Minibinder design against a ketosteroid isomerase-like protein

The starting design is a 74-residue minibinder with three helices, modelled against a ketosteroid isomerase-like protein from Mucilaginibacter. Its second helix lies across the target's strands and reaches the adjoining helices, while its first helix runs beside a strand and a loop. Structures are computed and effects on binding are judged from a model's scoring of the interface, so nothing here is measured.

Target sequence: MTNKEIIAQVIEAFDNSDGATITSHMTDDVEWHMLGDQVYSGIETVKKFFNDNQDMKVTSSLKNHIIADGDTIVVNGEITCTISNGDLCNMYYCDIYELENFRIKKLTSYIVDKKG

Starting binder sequence: SLKNMSPEEKEEFYAKQFRKIIVKNARKQGKSSGGMSAGEVAAIVREARRQAKKLVAKDDPEAALETLEKLASQ

The two are predicted to dock like this:
């Protein structure tokens, strides 16, 4: 199973809100860097995040590219968040997955607000 | 009770509610199928925290709960 196939399984697991499968593809010392916001360090912290958000199931995404080079996978796209009718938040994202022995060791999410 | 929470505890409680609201709204809009990525999760976390900070700054937990209830019911 290639690193790209592993990330495809992780993406499918996100779509199904399957935190157990997501974390099964991570190292024990994984770090998830939401740049400018928060760092989740260690597998138990990441497990706790998904346990606290078990019903977080979103199918609304636009993935522009999925690029694989060795142990590095890049996924970028766009998302719209809606709080109330007419109150929109539009963002670009870029995720860099860095794998070690077919498990995610570091995941960096770049989030950029769209103008207007 | 919210009145016994620190500002940080209130922020996390409000942020959790906003994450649920954002996901519910995305489902109602009938957005395209496809896998969710880590970046999409991070974007939702960022926006939910921004909204939660606004409620913490107002320092009115009863009004905050009323706001969250209205948003959740739409």
């Amino acid at each position: 199973m290639t690193n790209k196939e592993i990330i495809a399984q992780v993406i499918e697991a996100f779509d199904n809100s399957d935190g157990a499968t997501i974390t099964s593809h991570m190292t024990d010392d994984v770090e998830w860097h939401m740049l400018g916001d928060q760092v989740y360090s260690g597998i138990e912290t990441v497990k706790k995040f998904f346990n606290d958000n078990q019903d977080m199931k979103v199918t609304s995404s636009l993935k522009n590219h999925i690029i694989a080079d060795g142990d590095t996978i890049v996924v970028n796209g766009e998302i719209t968040c809606t709080i109330s009718n007419g109150d929109l938040c539009n963002m670009y994202y870029c995720d860099i997955y860095e794998l070690e022995n077919f498990r995610i060791k570091k995941l960096t999410s770049y989030i950029v607000d769209k103008k207007g | 009770s919210l009145k016994n929470m620190s500002p940080e505890e209130k922020e996390e409680f409000y942020a959790k509610q906003f994450r649920k609201i954002i996901v519910k709204n995305a489902r109602k809009q009938g957005k395209s199928s496809g896998g969710m990525s880590a970046g999409e999760v991070a974007a939702i976390v960022r926006e939910a925290r921004r909204q939660a900070k606004k409620l913490v700054a107002k320092d009115d937990p009863e009004a905050a709960l009323e706001t969250l209830e209205k948003l959740a019911s739409q």

In the binder's second helix, Ala38, Val41, Ala42, Ile44 and Val45 face a largely nonpolar target surface that includes Phe14, Trp32, Met34, Phe49 and Met56. From the first helix, Phe18 and Ile22 rest on target Ile83. In the loop between the two, Ser37 hydrogen-bonds to target Tyr93 and Asp95. All mutations are in the binder, and each variant is built on and compared with the incumbent, the best design up to that point.

The variant with A26E and R49E leaves predicted affinity about the same. In the first helix, Ala26 only grazes target Val58, whereas glutamate reaches target Val58 and Cys81 and hydrogen-bonds to the Thr82 backbone. In the second helix, Glu49 turns a faint contact with target Gln38 into a hydrogen bond. The new bonds bring no net gain, perhaps because water serves these polar groups equally well.

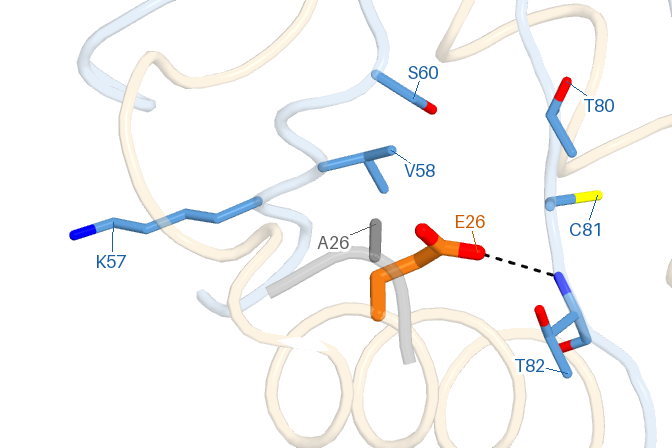
A26E near target Val58, Cys81 and Thr82, with the old side chain in gray, the new one in orange and target residues in blue. Only one of the repeated predictions is pictured each time, with dashes for its possible hydrogen bonds; the text follows the consensus of the predictions, so the two can differ.

With V41I and I44D, predicted affinity decreases sharply, and the model cannot place the binder with confidence. Val41 had sat against target Phe14, Trp32, Phe49 and Met56, and Ile44 against Met56, Val58 and Ile79. Isoleucine preserves the character of the first site, but aspartate brings a charge to nonpolar neighbours, making it the likelier cause.

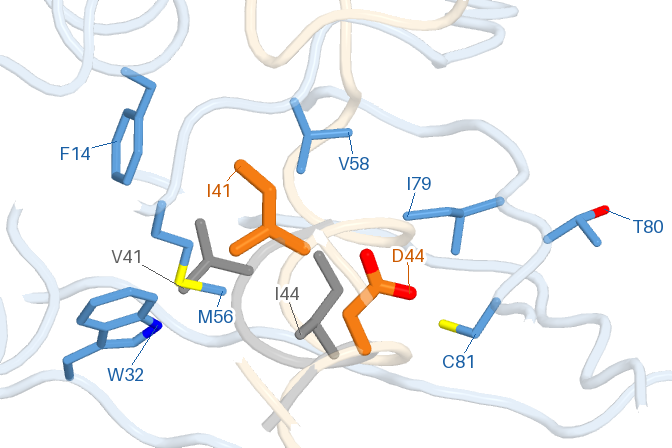
V41I and I44D laid onto the earlier pose, with target Phe14, Trp32, Met56, Val58 and Ile79.

S37F with E40Y is predicted to impair binding, and no reliable pose emerges. The pair removes the hydrogen bonds from Ser37 to target Tyr93 and Asp95 and from Glu40 to target Ser61. Either the lost bonds or the bulk of two aromatic rings could be responsible.

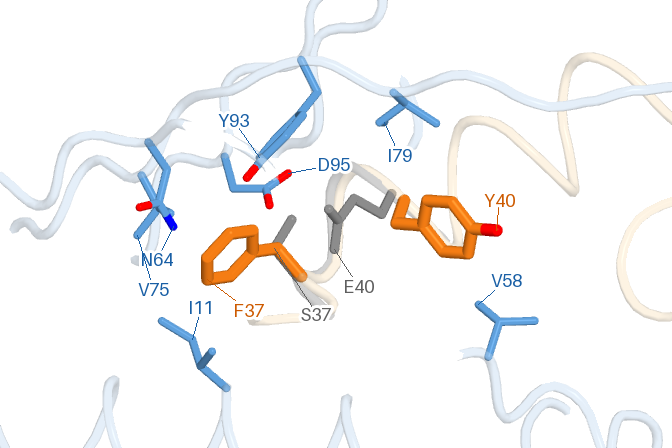
S37F and E40Y with target Ile79, Tyr93 and Asp95.

Combining M36Y with V41I comes out level in the prediction. The loop's Met36 had touched target Phe14 and Val58, and tyrosine keeps only Val58, while Ile41 retains valine's partners. Binder Gly35 gains a backbone hydrogen bond with target Asp15, but Ser37 loses its bond to target Asp95. The starting design remains the incumbent.

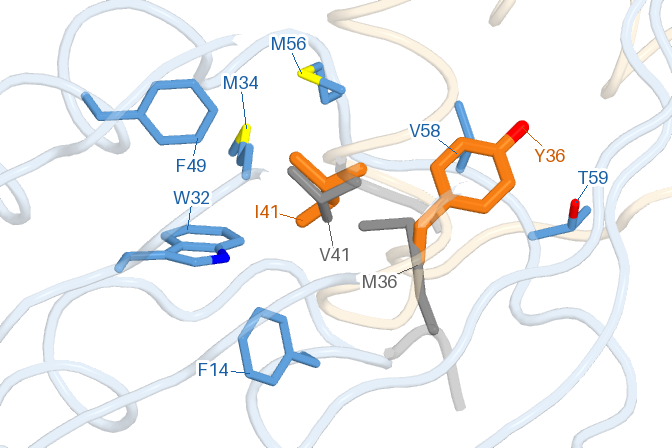
M36Y and V41I with target Phe14, Trp32, Phe49, Met56 and Val58.

The R27W and A42E variant is inferior by the score, and its placement is uncertain. Arg27, in the first helix, had hydrogen-bonded to the backbone of target Asp55 and Lys57. Ala42 had fitted against target Met34 and Ile111, where a long, charged side chain seems a poor match, though the two effects cannot be separated.

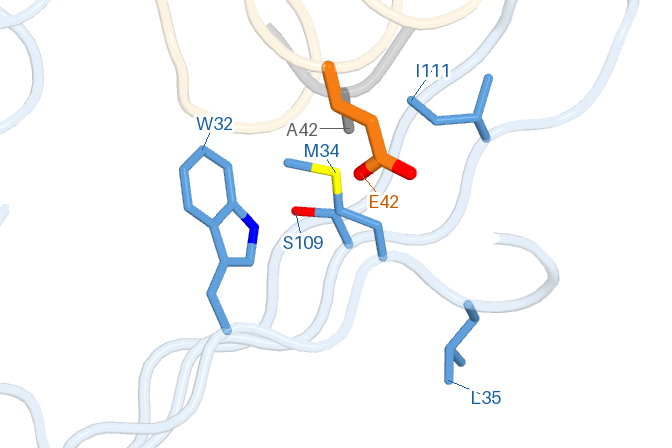
A42E with target Trp32, Met34 and Ile111.

V41I alone increases predicted affinity and becomes the incumbent. Isoleucine meets the same target residues as valine, Phe14, Trp32, Phe49 and Met56, and its extra carbon probably fills this hydrophobic pocket more fully. Binder Met36 also gains contact with target Met56, although Ser37 again loses its bond to target Asp95. In hindsight, M36Y appears to cancel this benefit in the earlier pair.

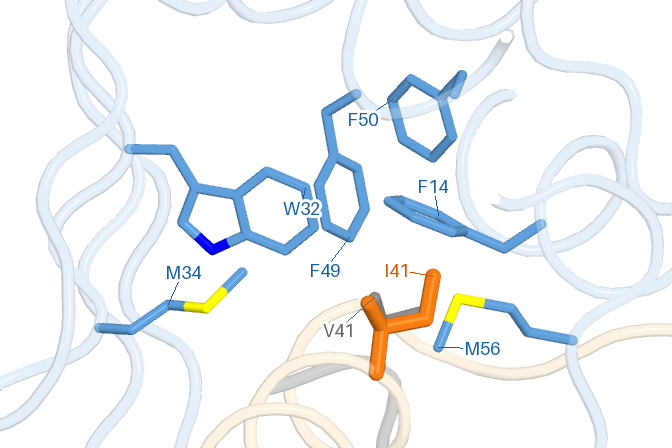
V41I among target Phe14, Trp32, Phe49 and Met56.

K31Y makes no appreciable difference to the prediction. This loop position trades contact with target Ser60 for contact with Lys57. Elsewhere, binder Gln74 meets target Ser84 and binder Glu40 slips off target Tyr93. The ring seems to find another resting place without finding a better one.

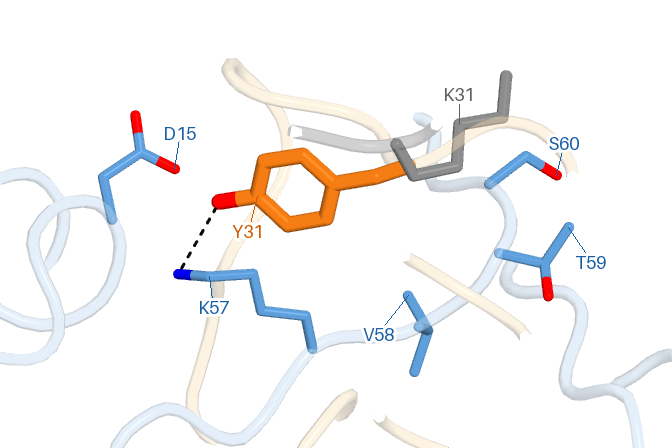
K31Y beside target Lys57 and Ser60.

Together, I21W and I22Q come out far behind in the prediction, with no dependable pose. Ile21 had only brushed target Thr82 and Ile83, while Ile22 lay against Cys81 and Ile83. A polar amide at 22 may weaken the first helix's hydrophobic hold, but the large tryptophan could also interfere.

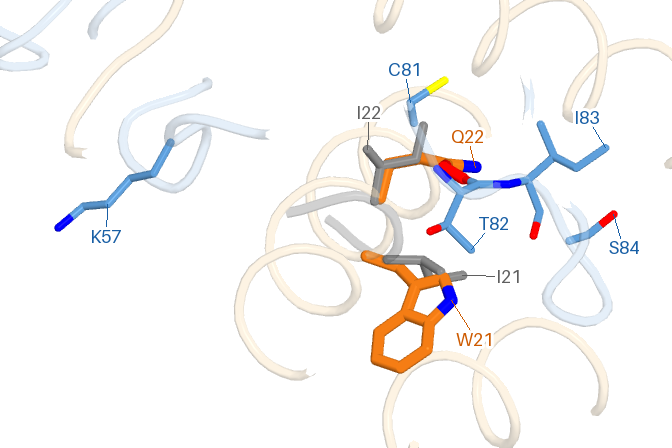
I21W and I22Q with target Cys81, Thr82 and Ile83.

For K31T with I44Q, predicted affinity decreases steeply and the binder's position is unresolved. Lys31, which touched target Ser60, has already tolerated one replacement. Suspicion therefore falls on position 44, where a polar group again replaces the isoleucine lying against target Met56 and Val58.

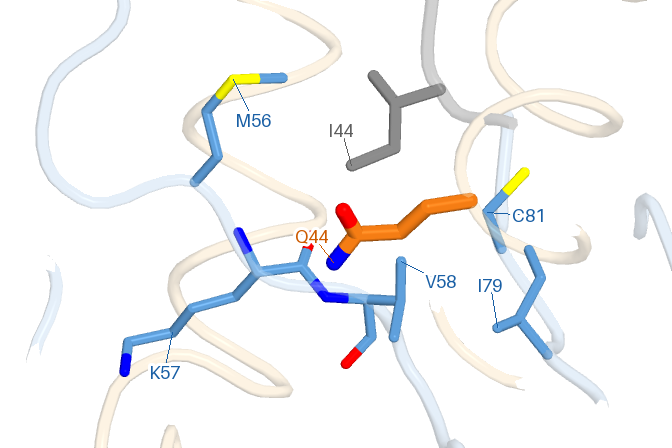
I44Q laid onto the earlier pose, with target Met56, Val58 and Ile79.

E47L and R49K, both in the second helix, score about even with the incumbent. Leucine keeps glutamate's contacts with target Ile83 and Cys89 and exchanges Cys81 for Met91. Lys49 hydrogen-bonds to target Gln38 and the Asp37 backbone, which arginine had scarcely reached, and binder Gln74 gains contacts with target Ser84 and Asn85. These additions look favorable, so the contacts do not explain the tie.

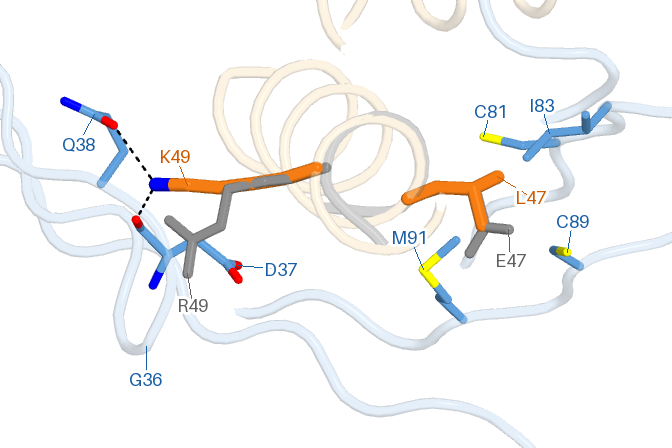
E47L and R49K with target Asp37, Gln38, Ile83, Cys89 and Met91.

A42G plus A43Q is predicted to impair binding severely, and the model settles on no trustworthy pose. Ala42 had touched target Met34 and Ile111, and Ala43 had touched Ile79 and Ile111. Glycine removes a methyl group and tends to destabilize helices, while glutamine may be too large and polar for a helix face held so close to the strands.

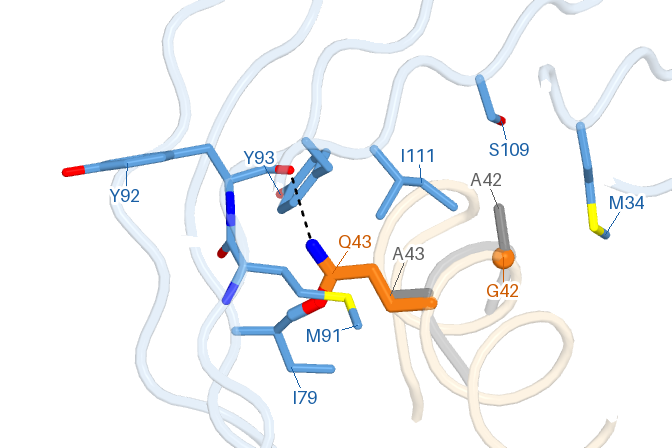
A42G and A43Q with target Met34, Ile79 and Ile111.

The G34D and A43D variant is far inferior by the score and also lacks a credible pose. Gly34, in the loop, had lain just within reach of target Asp15 and Lys57. Aspartate there could restrict the loop or repel target Asp15, and at 43 it would press a charge against target Ile79 and Ile111.

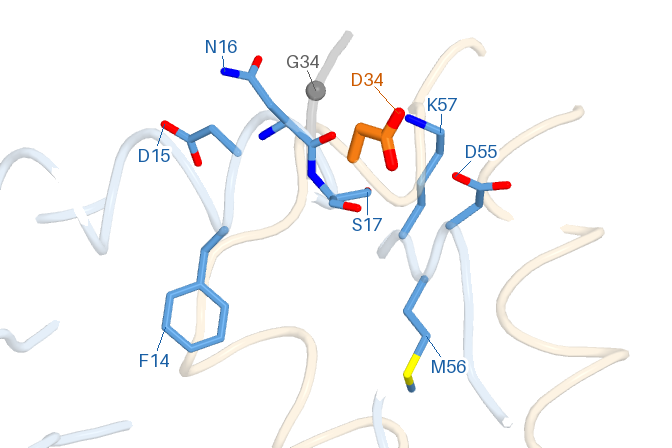
G34D laid onto the earlier pose, near target Asp15 and Lys57.

R27M with R49I brings a large decrease in predicted affinity, leaving the pose in doubt. In the incumbent, Arg27 makes only glancing contact with target Asp55 and Lys57, as does Arg49 with Asp37 and Gln38. Such light contacts do not account for the drop.

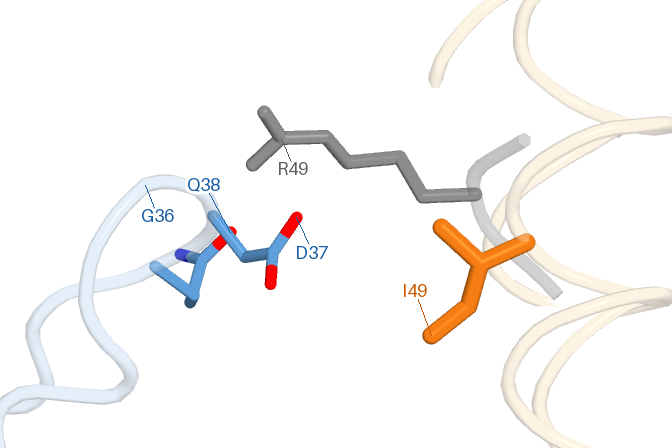
R49I laid onto the earlier pose, near target Gly36, Asp37 and Gln38.

The pair I44V and V45F comes out ahead in the prediction, and both mutations are carried forward. Val44 stays on target Met56 but gives up Val58. Phe45 keeps valine's contacts with target Met34 and Phe49 and extends to Asn53 and Met56. Binder Ile21 and Leu71 gain contact with target Ile83, while binder Arg19 loses its hydrogen bond to target Asn53 and Arg46 its salt bridge with target Asp37. The ring plausibly fills spare room while valine keeps the adjacent site nonpolar, but neither mutation is tested alone.

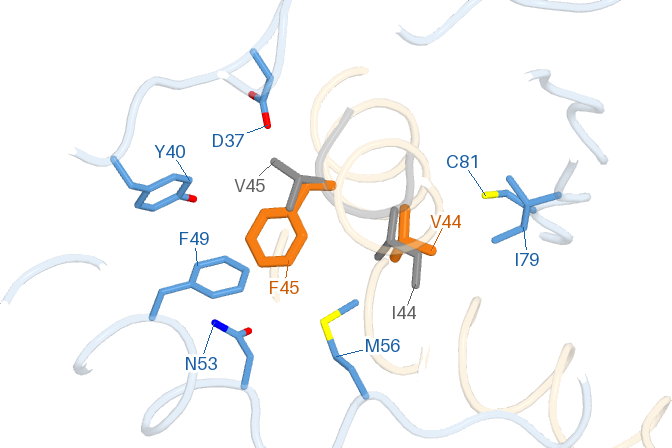
I44V and V45F with target Phe49, Asn53, Met56 and Ile79.

With R50K, predicted affinity holds steady. Lysine preserves the second helix's salt bridge with target Asp113, suggesting that either positive side chain will serve. Binder Gln74 gains contacts with target Ile83 and Ser84, while binder Glu47 comes close to the like-charged target Asp113. The incumbent keeps its arginine.

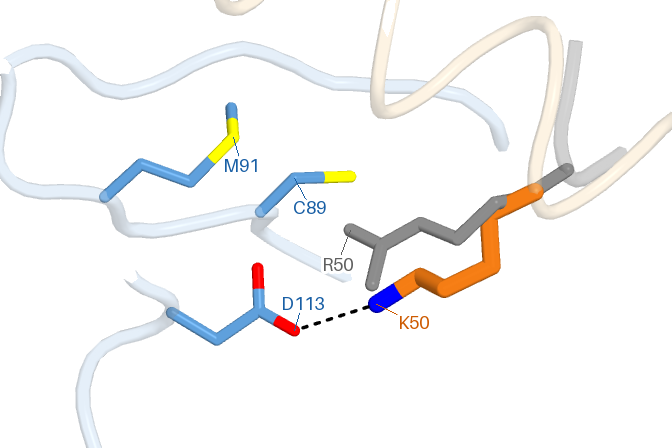
R50K with target Cys89, Met91 and Asp113.

S32A together with R46V is predicted to improve binding and gives a new incumbent. Ser32 had skimmed target Val58, Thr59 and Ser60, whereas alanine rests on Lys57. Val46 gives up arginine's salt bridge with target Asp113, keeps Ile111 and adds Gly36. Binder Lys31 now forms a backbone hydrogen bond with target Thr59, and binder Ile22 and Phe45 reach target Val58 and Asp37 respectively, though Asn25 and Ala38 lose some packing. Smaller side chains may let the loop and helix settle more closely, with the credit belonging to the pair.

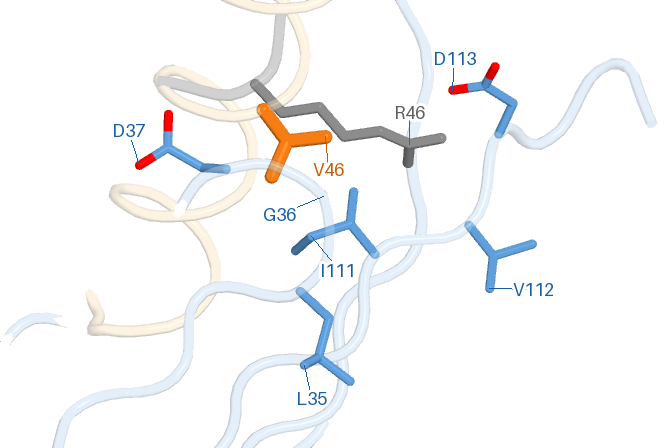
R46V with target Gly36, Ile111 and Asp113.

I22Q with R49Q falls far behind in the prediction, without a convincing pose. The pair removes Ile22 from target Val58, Cys81 and Ile83 and takes away the salt bridge that Arg49 now makes with target Asp37. Both variants containing Gln22 fare badly, which points to a need for nonpolar packing there, although each carries a second mutation.

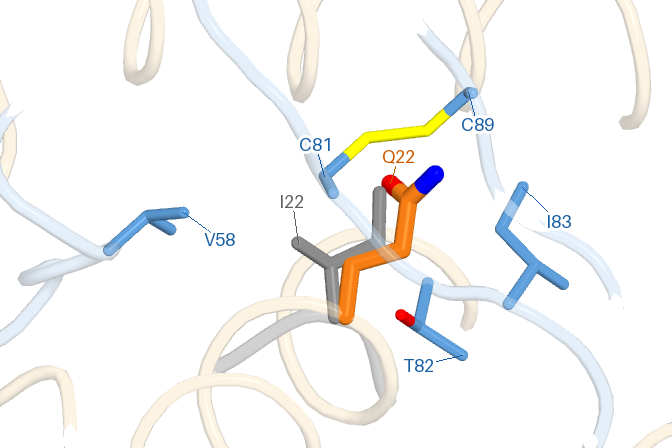
I22Q laid onto the earlier pose, with target Val58, Cys81 and Ile83.

E40Q decreases predicted affinity. Glutamine still lies against target Ile79 and Tyr93, but its hydrogen bond goes to the Glu78 backbone instead of Ser61. Binder Arg27 regains a bond to the target Asp55 backbone, while binder Ile22, Lys31 and Ala32 lose their recently gained contacts. Since the two side chains are similar in size, the carboxylate itself probably helps hold this arrangement.

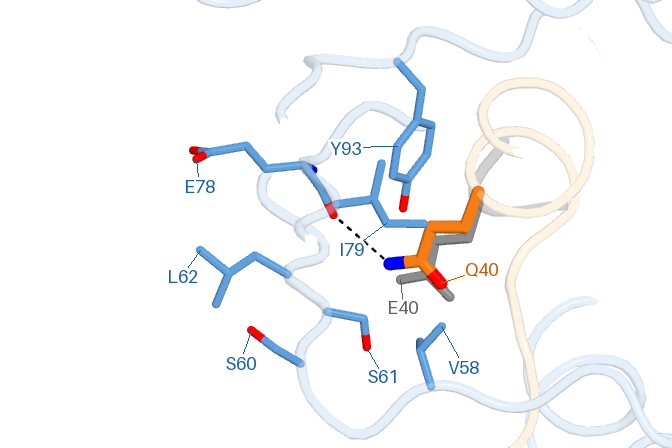
E40Q with target Ser61, Glu78, Ile79 and Tyr93.

The best design overall carries S32A, V41I, I44V, V45F and R46V. It is far superior to the start by the score, and its interface is predicted with confidence.

Final binder sequence: SLKNMSPEEKEEFYAKQFRKIIVKNARKQGKASGGMSAGEIAAVFVEARRQAKKLVAKDDPEAALETLEKLASQ

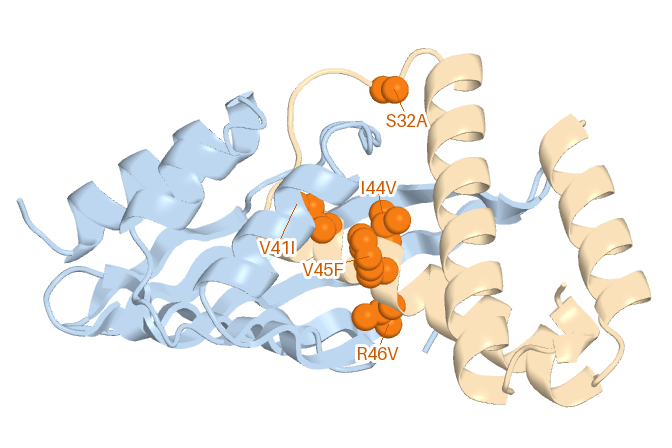
The final complex, with the target in pale blue, the binder in pale orange and side chains that differ from the start as orange spheres.

The predictions favor a binder whose second helix presents a closely fitted nonpolar face. Isoleucine suits position 41, against target Phe14, Trp32, Phe49 and Met56. Phenylalanine at 45 with valine at 44 covers the area around target Phe49 and Met56, and valine at 46 is favored together with alanine at loop position 32. Alanine is the best-supported choice at 42 and 43, beside target Ile111, as is isoleucine at 22, against target Ile83. Among polar contacts, the predictions favor keeping binder Glu40 bonded to target Ser61, and accept either arginine or lysine at 50, opposite target Asp113.

The main things to avoid are polar or charged side chains at binder positions 22, 42, 43 and 44, though that evidence comes from paired mutations with uncertain poses. Tyrosine in place of Met36 and glutamine in place of Glu40 are also disfavored. Extra hydrogen bonds from positions 26 and 49 bring no net predicted gain in the variants that make them.